This site on the target, the large ribosomal subunit protein uL23, poses a mixed chemical problem. One part is a helical face offering small alanines, a methionine, a tyrosine and scattered charges. Beside it lie loops rich in acidic side chains and exposed backbone, and a chain end that finishes in a greasy isoleucine. A binder has to satisfy greasy, charged and polar surfaces side by side. The structures and binding effects discussed here are all model predictions, not measurements, and experiments could disagree.

Target sequence: MEIIIKPVLTEKMTALTDKQRKVAFIVAKEANKIEIKKAVEAMYGVNVLAVNTQRYQGTAKSRYTKAGVISGRTNSFKKAIVTLAEGDSIDFFSNI

The binder is an antibody Fv, a heavy and a light variable domain.

Starting design: VH: EVKLQESGPSLVKPSQTLSLTCSVTGDSKYKYQISWIRQFPGNRLEYMGFVNYDGDTNYNPSLKSRISITRDTSKNQYYLDLNSVTTEDTAVYYCANQKMRYWGQGTTVTVSS VL: DIELTQSPATLSVTPGNSVSISCRASQSVTDSKGKTRLFWYQQKSHESPRLLIKYAKYLESGIPSRFSGSGSGTDFTLSINSVETEDLAVYFCQQSSSSTLTFGGGTKLEIK

A model of the two together, with the target as the first chain:
Amino acid sequence: MEIIIKPVLTEKMTALTDKQRKVAFIVAKEANKIEIKKAVEAMYGVNVLAVNTQRYQGTAKSRYTKAGVISGRTNSFKKAIVTLAEGDSIDFFSNI
Amino acid sequence: EVKLQESGPSLVKPSQTLSLTCSVTGDSKYKYQISWIRQFPGNRLEYMGFVNYDGDTNYNPSLKSRISITRDTSKNQYYLDLNSVTTEDTAVYYCANQKMRYWGQGTTVTVSS
Amino acid sequence: DIELTQSPATLSVTPGNSVSISCRASQSVTDSKGKTRLFWYQQKSHESPRLLIKYAKYLESGIPSRFSGSGSGTDFTLSINSVETEDLAVYFCQQSSSSTLTFGGGTKLEIK
């Protein structure tokens, strides 16, 4: 079970994040802030000062069956904003 | 918390393939970027190459015809193969993470008949 | 390749005095984002290299504040203020601004 699923690499987010030393990731829905911090520090060799998470609910969806109504949600995920220590950065284009 | 350790033979004959393993002590769920660096007698350091988070590789052009870096992420092991070695490949071999913040202890390899 | 030339090759110093080590790059080590990708390492006898300074000037966590880095473009300096006996080591600069990562030749610091 991966804690860090993928970085959020929109051009707008990248430009704003670089000025504030903040990096966004899509993370496992079950991951807590401590696990996210440890994972980012281990994977990228950086020091993390703070982690803020946001949970996104999917769209409600219902389906009818012989046994009754089945309800659920689509495409839920968790996003983490990670604040790096001064002098640290993450290079997502890892060709050095 | 992340620890790296090199292992492999200490003596390799000329023309053979040098094969080394970097074992990473850490959660095997993480995909690491691992670099290989060697240090010749006389202290000169040479970057050899890396395997990135996605499994793509980057090699020093001076070694590109002889080097292969691979991995087994389920074992948290990263491998260096250097083909057709000569006595000039005698060095201490290190593995390190992307930022070269964490280095292994190094393993000495002598290429000799 | 970007060549890194360190000077001097050897330094001898009395504890308590300050030293500076030079690293000159054959071309700029600034990447496309404007970051100066120049790093300093310490290597004591029989040990692996230890990161000291990131991006020319940022001190690595756990490194004493007597170490500092400066410079830009092609000319860089590692400074050790009030050298201690434990600072006996070889010091390397390293750049990663181009496709191939390179190291300087090293500077040996000896303690009198």

Prefixes H: and L: mark the binder's heavy and light chains; residues called "target" belong to uL23. Numbering runs sequentially along each chain, not by an antibody scheme. The starting design is the first working design. Its H:Tyr30 and H:Tyr32 cover the helix around target Ala42, its H:Lys99 and H:Arg101 meet acidic loop residues, and its L:Leu101 rests on target Ile96.

### Round 1: H:Y53G and H:K99F

Carrying H:Y53G and H:K99F, the binder is, in relation to the working design, predicted to be essentially unchanged in binding, so the working design stays. H:Tyr53, in CDR-H2, lies against target Tyr44; glycine has no side chain to do so and only grazes target Met43. H:Lys99, in CDR-H3, pairs with target Asp91 and hydrogen-bonds to the backbone of Ser89. Phenylalanine gives up both and stacks against target Tyr44 instead. Perhaps the new aromatic contact makes up for what is lost, though the pair cannot be separated here.

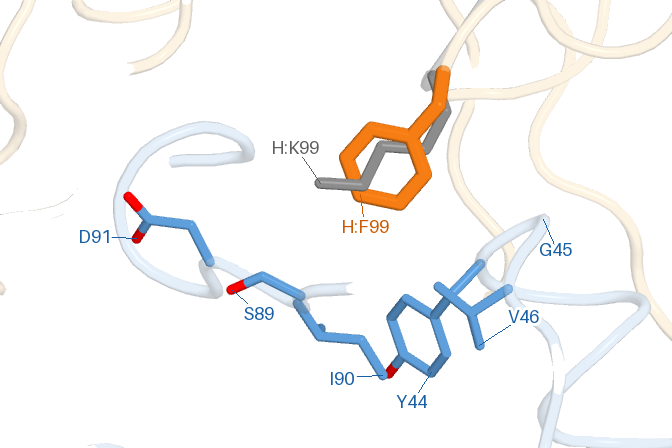
Close-up of H:K99F with target Tyr44, Ser89 and Asp91; the old side chain is gray, the new one orange and the target's residues blue. In every panel, a dashed line is a polar contact in that particular model; only those that persist from model to model count as bonds in the text.

### Round 2: L:S61P

Swapped into the working design, the L:S61P change is not expected to alter binding to the target noticeably, and the working design is kept. L:Ser61 sits in CDR-L2 at the rim of the interface, just touching target Asn47. Proline makes the same marginal contact. A residue this peripheral probably has little to gain or lose.

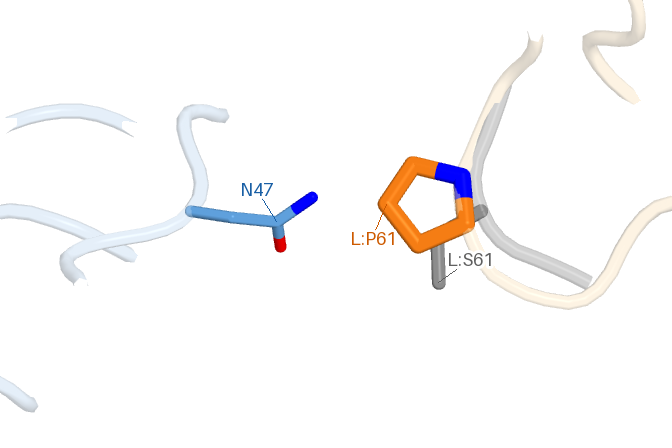
Close-up of L:S61P beside target Asn47.

### Round 3: L:S99D

The binder with L:S99D should, by prediction, bind the target about as avidly as the working design, which remains in place. L:Ser99 is in CDR-L3 and has no lasting contact with the target. Aspartate reaches only the fringe of target Asn95. The added negative charge finds no basic partner there, which may be why it brings no benefit.

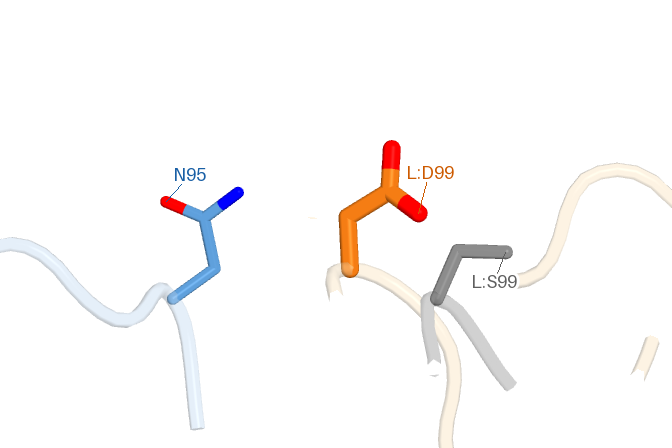
Close-up of L:S99D beside target Asn95.

### Round 4: H:K99H

The H:K99H variant is compared with the working design, and its predicted binding is judged equivalent; nothing is carried forward. This round returns to the CDR-H3 lysine that pairs with target Asp91. Histidine is shorter and less strongly charged, and it merely brushes target Ser89 and Asp91. With phenylalanine also tolerated here in round 1, the lysine's salt bridge seems to contribute little on balance.

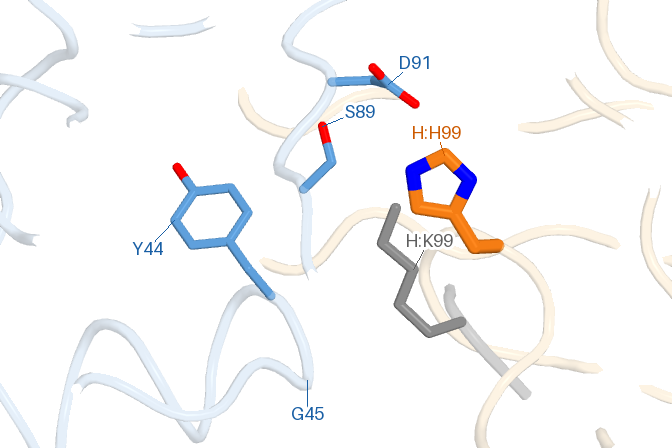
Close-up of H:K99H with target Ser89 and Asp91.

### Round 5: H:N52L

Our model suggests that H:N52L has no clear effect on recognition of the target, so the working design stands. H:Asn52 belongs to CDR-H2 but has no steady target contact, and neither does the leucine. Some neighbors shift: H:Gln33 gains a hydrogen bond to the backbone of target Met43, while H:Tyr30 leaves that residue's side chain for Lys38. A greasy side chain that touches no greasy surface has little to offer.

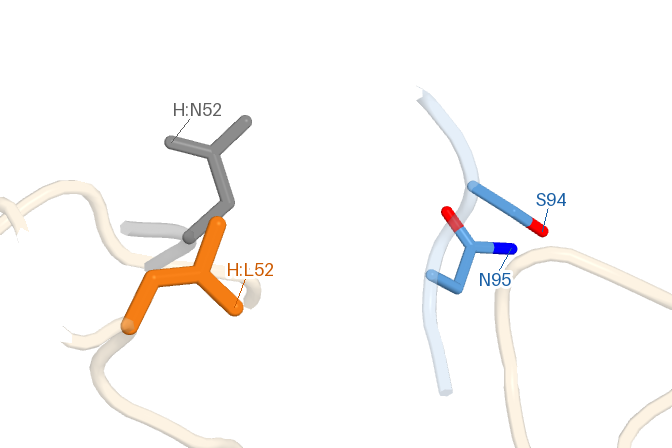
Close-up of H:N52L near target Ser94 and Asn95.

### Round 6: H:Y53F

Carrying H:Y53F, the binder is predicted to be much the same in binding as the working design, which is retained. The substitution removes only the hydroxyl of the CDR-H2 tyrosine. The ring still lies on target Tyr44 and now also meets Met43. The aromatic surface, rather than the hydroxyl, appears to do the work in this contact.

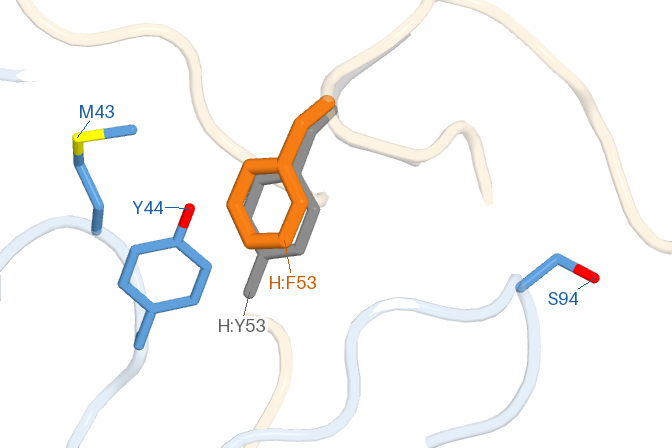
Close-up of H:Y53F with target Met43 and Tyr44.

### Round 7: H:K29Y

Swapped into the working design, the H:K29Y change is predicted to leave binding to the target about where it was, and the working design does not move. H:Lys29, in CDR-H1, lies against target Met1. Tyrosine finds no steady partner. H:Arg101 picks up packing on target Gly45 and Val46, while L:Lys35 loses its hydrogen bond to Ser89. These gains and losses may simply offset one another.

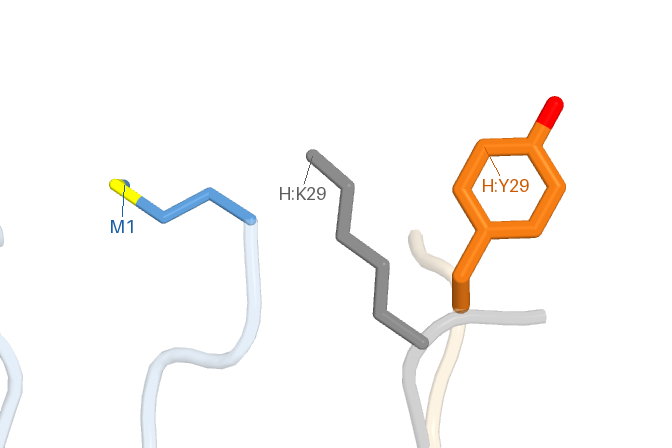
Close-up of H:K29Y beside target Met1.

### Round 8: H:Y32W, H:Q98N, L:S99D and L:L101V

The binder with H:Y32W, H:Q98N, L:S99D and L:L101V should, by prediction, bind the target more avidly than the working design, and it becomes the new one. In CDR-H1, H:Trp32 keeps the tyrosine's packing on target Ala42 but not on Met43. In CDR-H3, the glutamine's hydrogen bond to the backbone of target Asp91 gives way to an asparagine that bonds to the backbone of Tyr44 and packs on it. L:Val101 still covers Ile96, and L:Asp99 touches nothing steadily. Elsewhere, H:Lys29 now pairs with target Glu35. The better fit to the helix end may explain the gain, but four substitutions arrive together and none can claim it.

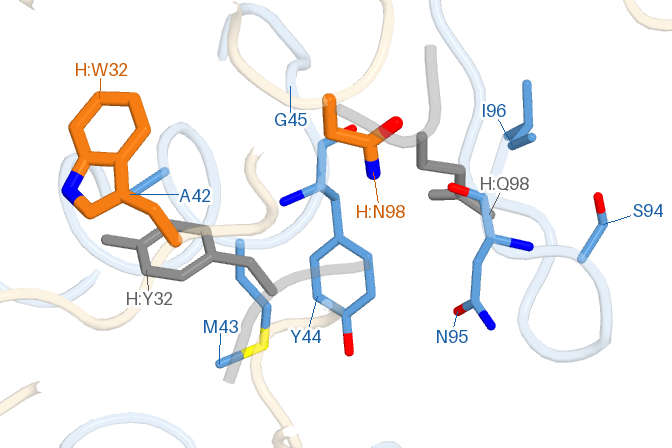
Close-up of H:Y32W and H:Q98N with target Ala42, Met43 and Tyr44.

### Round 9: H:N52D, H:Y53K, L:R37G and L:K54F

The variant with H:N52D, H:Y53K, L:R37G and L:K54F is compared with the working design, and its predicted binding is judged far worse; it is dropped. In the working design, H:Tyr53 packs on target Met43 and Tyr44, L:Arg37 in CDR-L1 hydrogen-bonds to the backbone of Ile96, and L:Lys54, a framework residue, pairs with Asp88. H:Asn52 is marginal. With all four replaced, the model cannot place the binder reliably. Losing an aromatic contact and two basic ones at once is a plausible cause, but the set does not reveal which matters most.

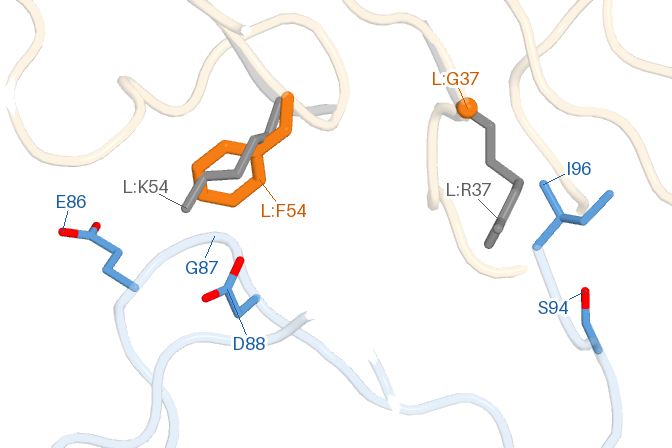
Close-up of L:K54F and L:R37G, laid onto the earlier design's pose, with target Gly87, Asp88 and Ile96.

### Round 10: H:K31Y, H:W32Y, H:Q33M and L:K35N

Our model suggests that H:K31Y, H:W32Y, H:Q33M and L:K35N together do not appreciably affect recognition of the target, and the working design holds. Three of these lie side by side in CDR-H1. H:Tyr31 loses the lysine's salt bridge with target Glu2 but still packs on it. H:Tyr32 keeps to Ala42. H:Met33 trades a hydrogen bond to the backbone of Asn95 for packing on Asn95 and Ile96, and L:Asn35 loses a marginal touch on Ser89. Greasy contact may be standing in for polar contact here.

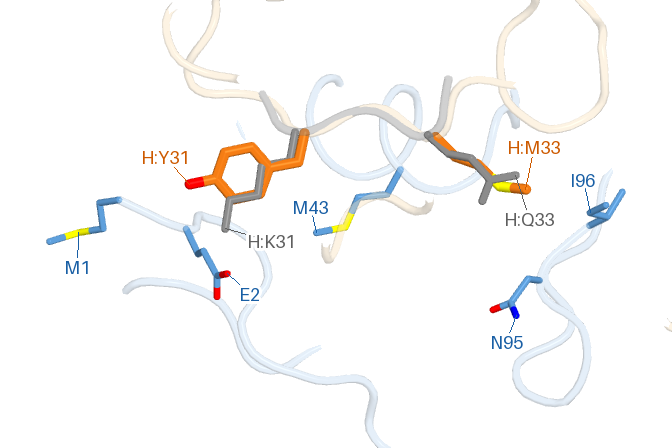
Close-up of H:Q33M and H:K31Y with target Glu2, Asn95 and Ile96.

### Round 11: H:Y30K

Carrying H:Y30K, the binder is, in relation to the working design, predicted to be severely impaired in binding, and the substitution is not kept. It stands alone, so the effect belongs to it. H:Tyr30, in CDR-H1, packs on target Ile3, Lys38 and Ala39. With lysine there, no dependable pose emerges. Lysine lacks the broad aromatic face and brings a positive charge toward target Lys38, which likely makes it a poor replacement.

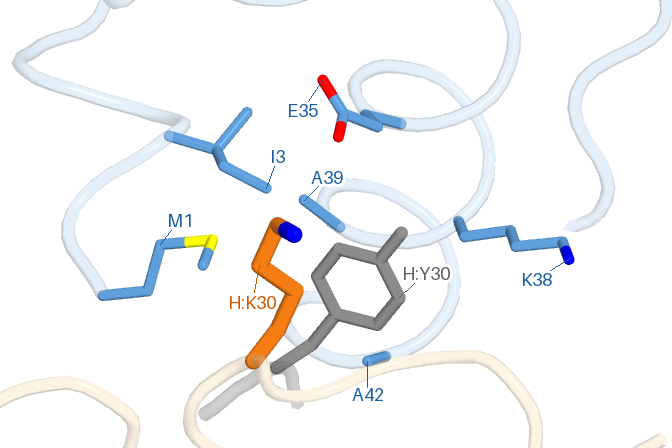
Close-up of H:Y30K, laid onto the earlier design's pose, with target Ile3, Lys38 and Ala39.

### Round 12: H:W32Y, H:N52D, H:N98Q and L:V101L

Swapped into the working design, the H:W32Y, H:N52D, H:N98Q and L:V101L changes are predicted to impair binding to the target, and the working design stays. Three of them restore residues of the starting design. H:Tyr32 still packs on target Ala42 and L:Leu101 on Ile96. H:Gln98 packs on Tyr44 but loses the asparagine's hydrogen bond to that residue's backbone. That loss may contribute, though the substitutions are not separated.

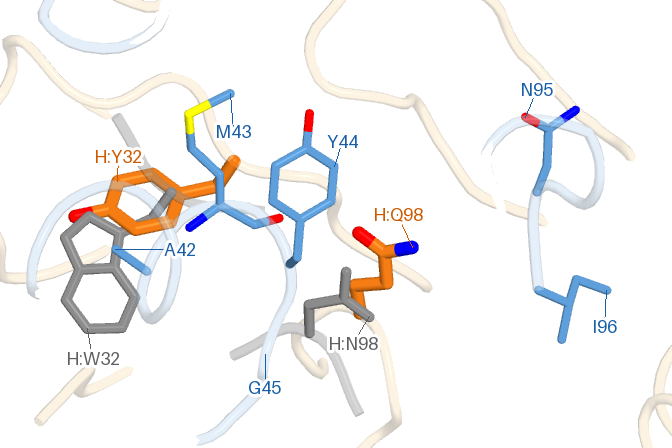
Close-up of H:N98Q and H:W32Y with target Ala42, Met43 and Tyr44.

### Round 13: H:K31Y, H:Q33M, L:K33S and L:K35G

The binder with H:K31Y, H:Q33M, L:K33S and L:K35G should, by prediction, bind the target far less avidly than the working design, which is retained. The modelled complex loses any trustworthy arrangement. Beforehand, H:Lys31 pairs with target Glu2, H:Gln33 bonds to the backbone of Asn95, and L:Lys33 in CDR-L1 packs on Asp91. The two heavy-chain substitutions are tolerated in round 10, so suspicion falls on removing both light-chain lysines near an acidic loop. That remains tentative, because round 10 also carries H:W32Y.

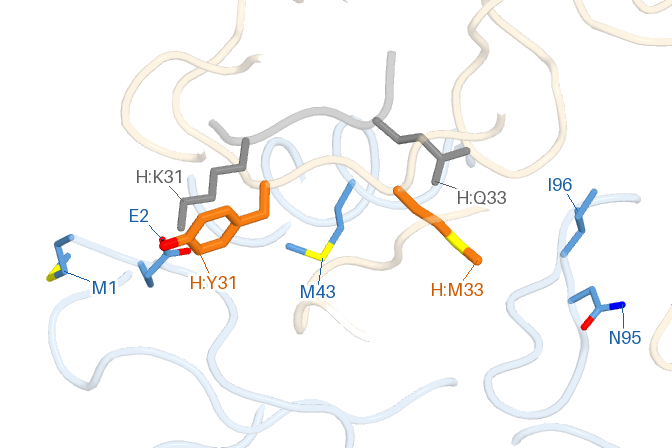
Close-up of H:Q33M and H:K31Y with target Glu2, Asn95 and Ile96.

### Round 14: H:K29Y and L:S96F

The variant with H:K29Y and L:S96F is compared with the working design, and its predicted binding is judged worse; neither is carried forward. H:Lys29 now has a salt bridge with target Glu35, which it lacked in round 7. Tyrosine gives that up to pack on Ala39 and Ala42. In CDR-L3, L:Phe96 packs on Ile96, where serine hardly reaches. The lost charge pairing may outweigh the added greasy contact, but the bulky phenylalanine could equally be at fault.

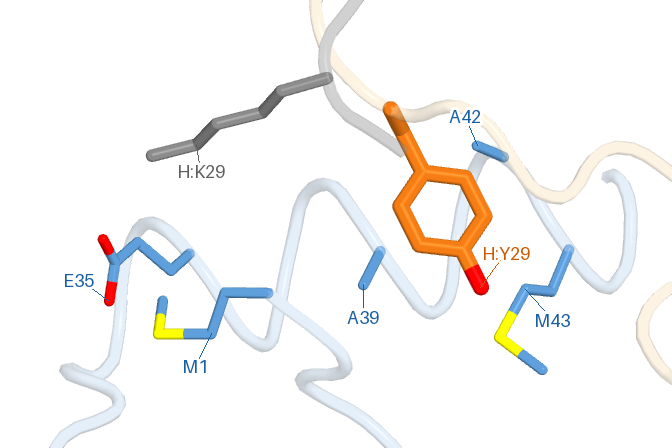
Close-up of H:K29Y with target Glu35, Ala39 and Ala42.

### Round 15: L:K54H

Our model suggests that L:K54H greatly enhances recognition of the target, and it joins the working design. This is a single substitution, so the gain is its own. L:Lys54, at the framework edge of CDR-L2, pairs with target Asp88. Histidine gives up that salt bridge and packs on Gly87 and Asp88. Its flat ring may suit the glycine while remaining polar enough to sit beside an acid, though the size of the gain goes beyond what these contacts explain.

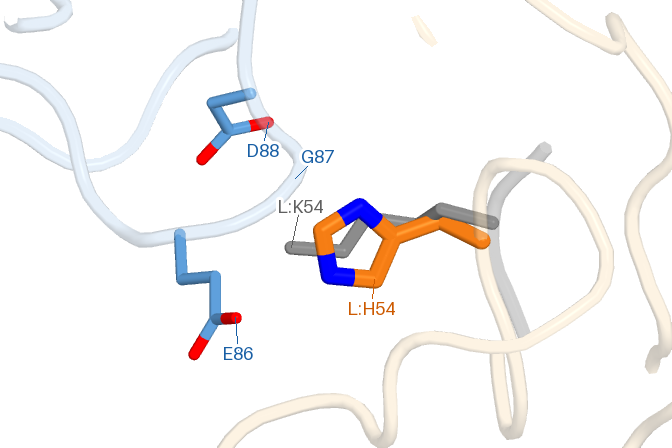
Close-up of L:K54H with target Gly87 and Asp88.

### Round 16: H:N97T and L:K57S

Carrying H:N97T and L:K57S, the binder is, in relation to the working design, predicted to be improved in binding, and both are kept. H:Asn97, in CDR-H3, only skims target Gly45, and threonine makes no steady contact. L:Lys57, in CDR-L2, touches nothing before or after. H:Arg101 gains packing on Val46, while H:Asn98 loses its bond to the backbone of Tyr44. The contacts do not account for the improvement, nor can it be assigned to either substitution.

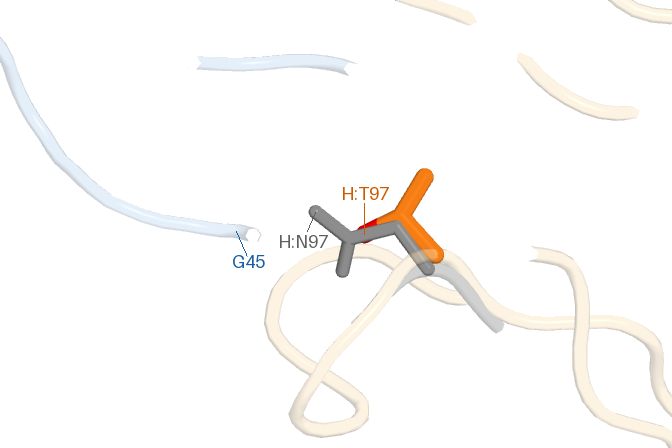
Close-up of H:N97T beside target Gly45.

### The best design

The design from round 16 is the best of the series, and is predicted to be far better than the start.

Best design: VH: EVKLQESGPSLVKPSQTLSLTCSVTGDSKYKWQISWIRQFPGNRLEYMGFVNYDGDTNYNPSLKSRISITRDTSKNQYYLDLNSVTTEDTAVYYCATNKMRYWGQGTTVTVSS VL: DIELTQSPATLSVTPGNSVSISCRASQSVTDSKGKTRLFWYQQKSHESPRLLIHYASYLESGIPSRFSGSGSGTDFTLSINSVETEDLAVYFCQQSSSDTVTFGGGTKLEIK

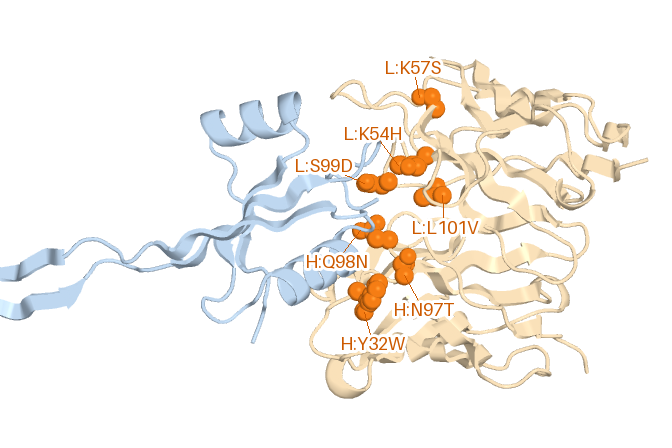
The whole final complex, with the target pale blue, the binder pale orange and the side chains that differ from the start shown as orange spheres.

### What this target wants from a binder

The predictions favor an aromatic side chain at H:30, where tyrosine covers target Ile3, Lys38 and Ala39; lysine there is the clearest thing to avoid. At H:32, tryptophan or tyrosine can cover Ala42. H:53 suits an aromatic ring against Met43 and Tyr44, although glycine is tolerated in one pairing.

Around the acidic loop, positive charge is useful but not everywhere essential. H:Arg101 pairs with Asp88 throughout the best design's interface, while H:99 accepts lysine, phenylalanine or histidine in the starting background. At L:54, histidine is strongly favored over lysine. Stripping basic residues from CDR-L1 looks risky, but only combined changes suggest it. At H:29, lysine can pair with Glu35, yet tyrosine alone costs nothing in the starting design.

At H:98, a small polar asparagine that reaches exposed backbone appears in the better designs, without being proven on its own. At L:101, valine or leucine both cover Ile96. One loose end remains: L:Asp31 sits near target Asp91, a pairing of like charges that no round tests.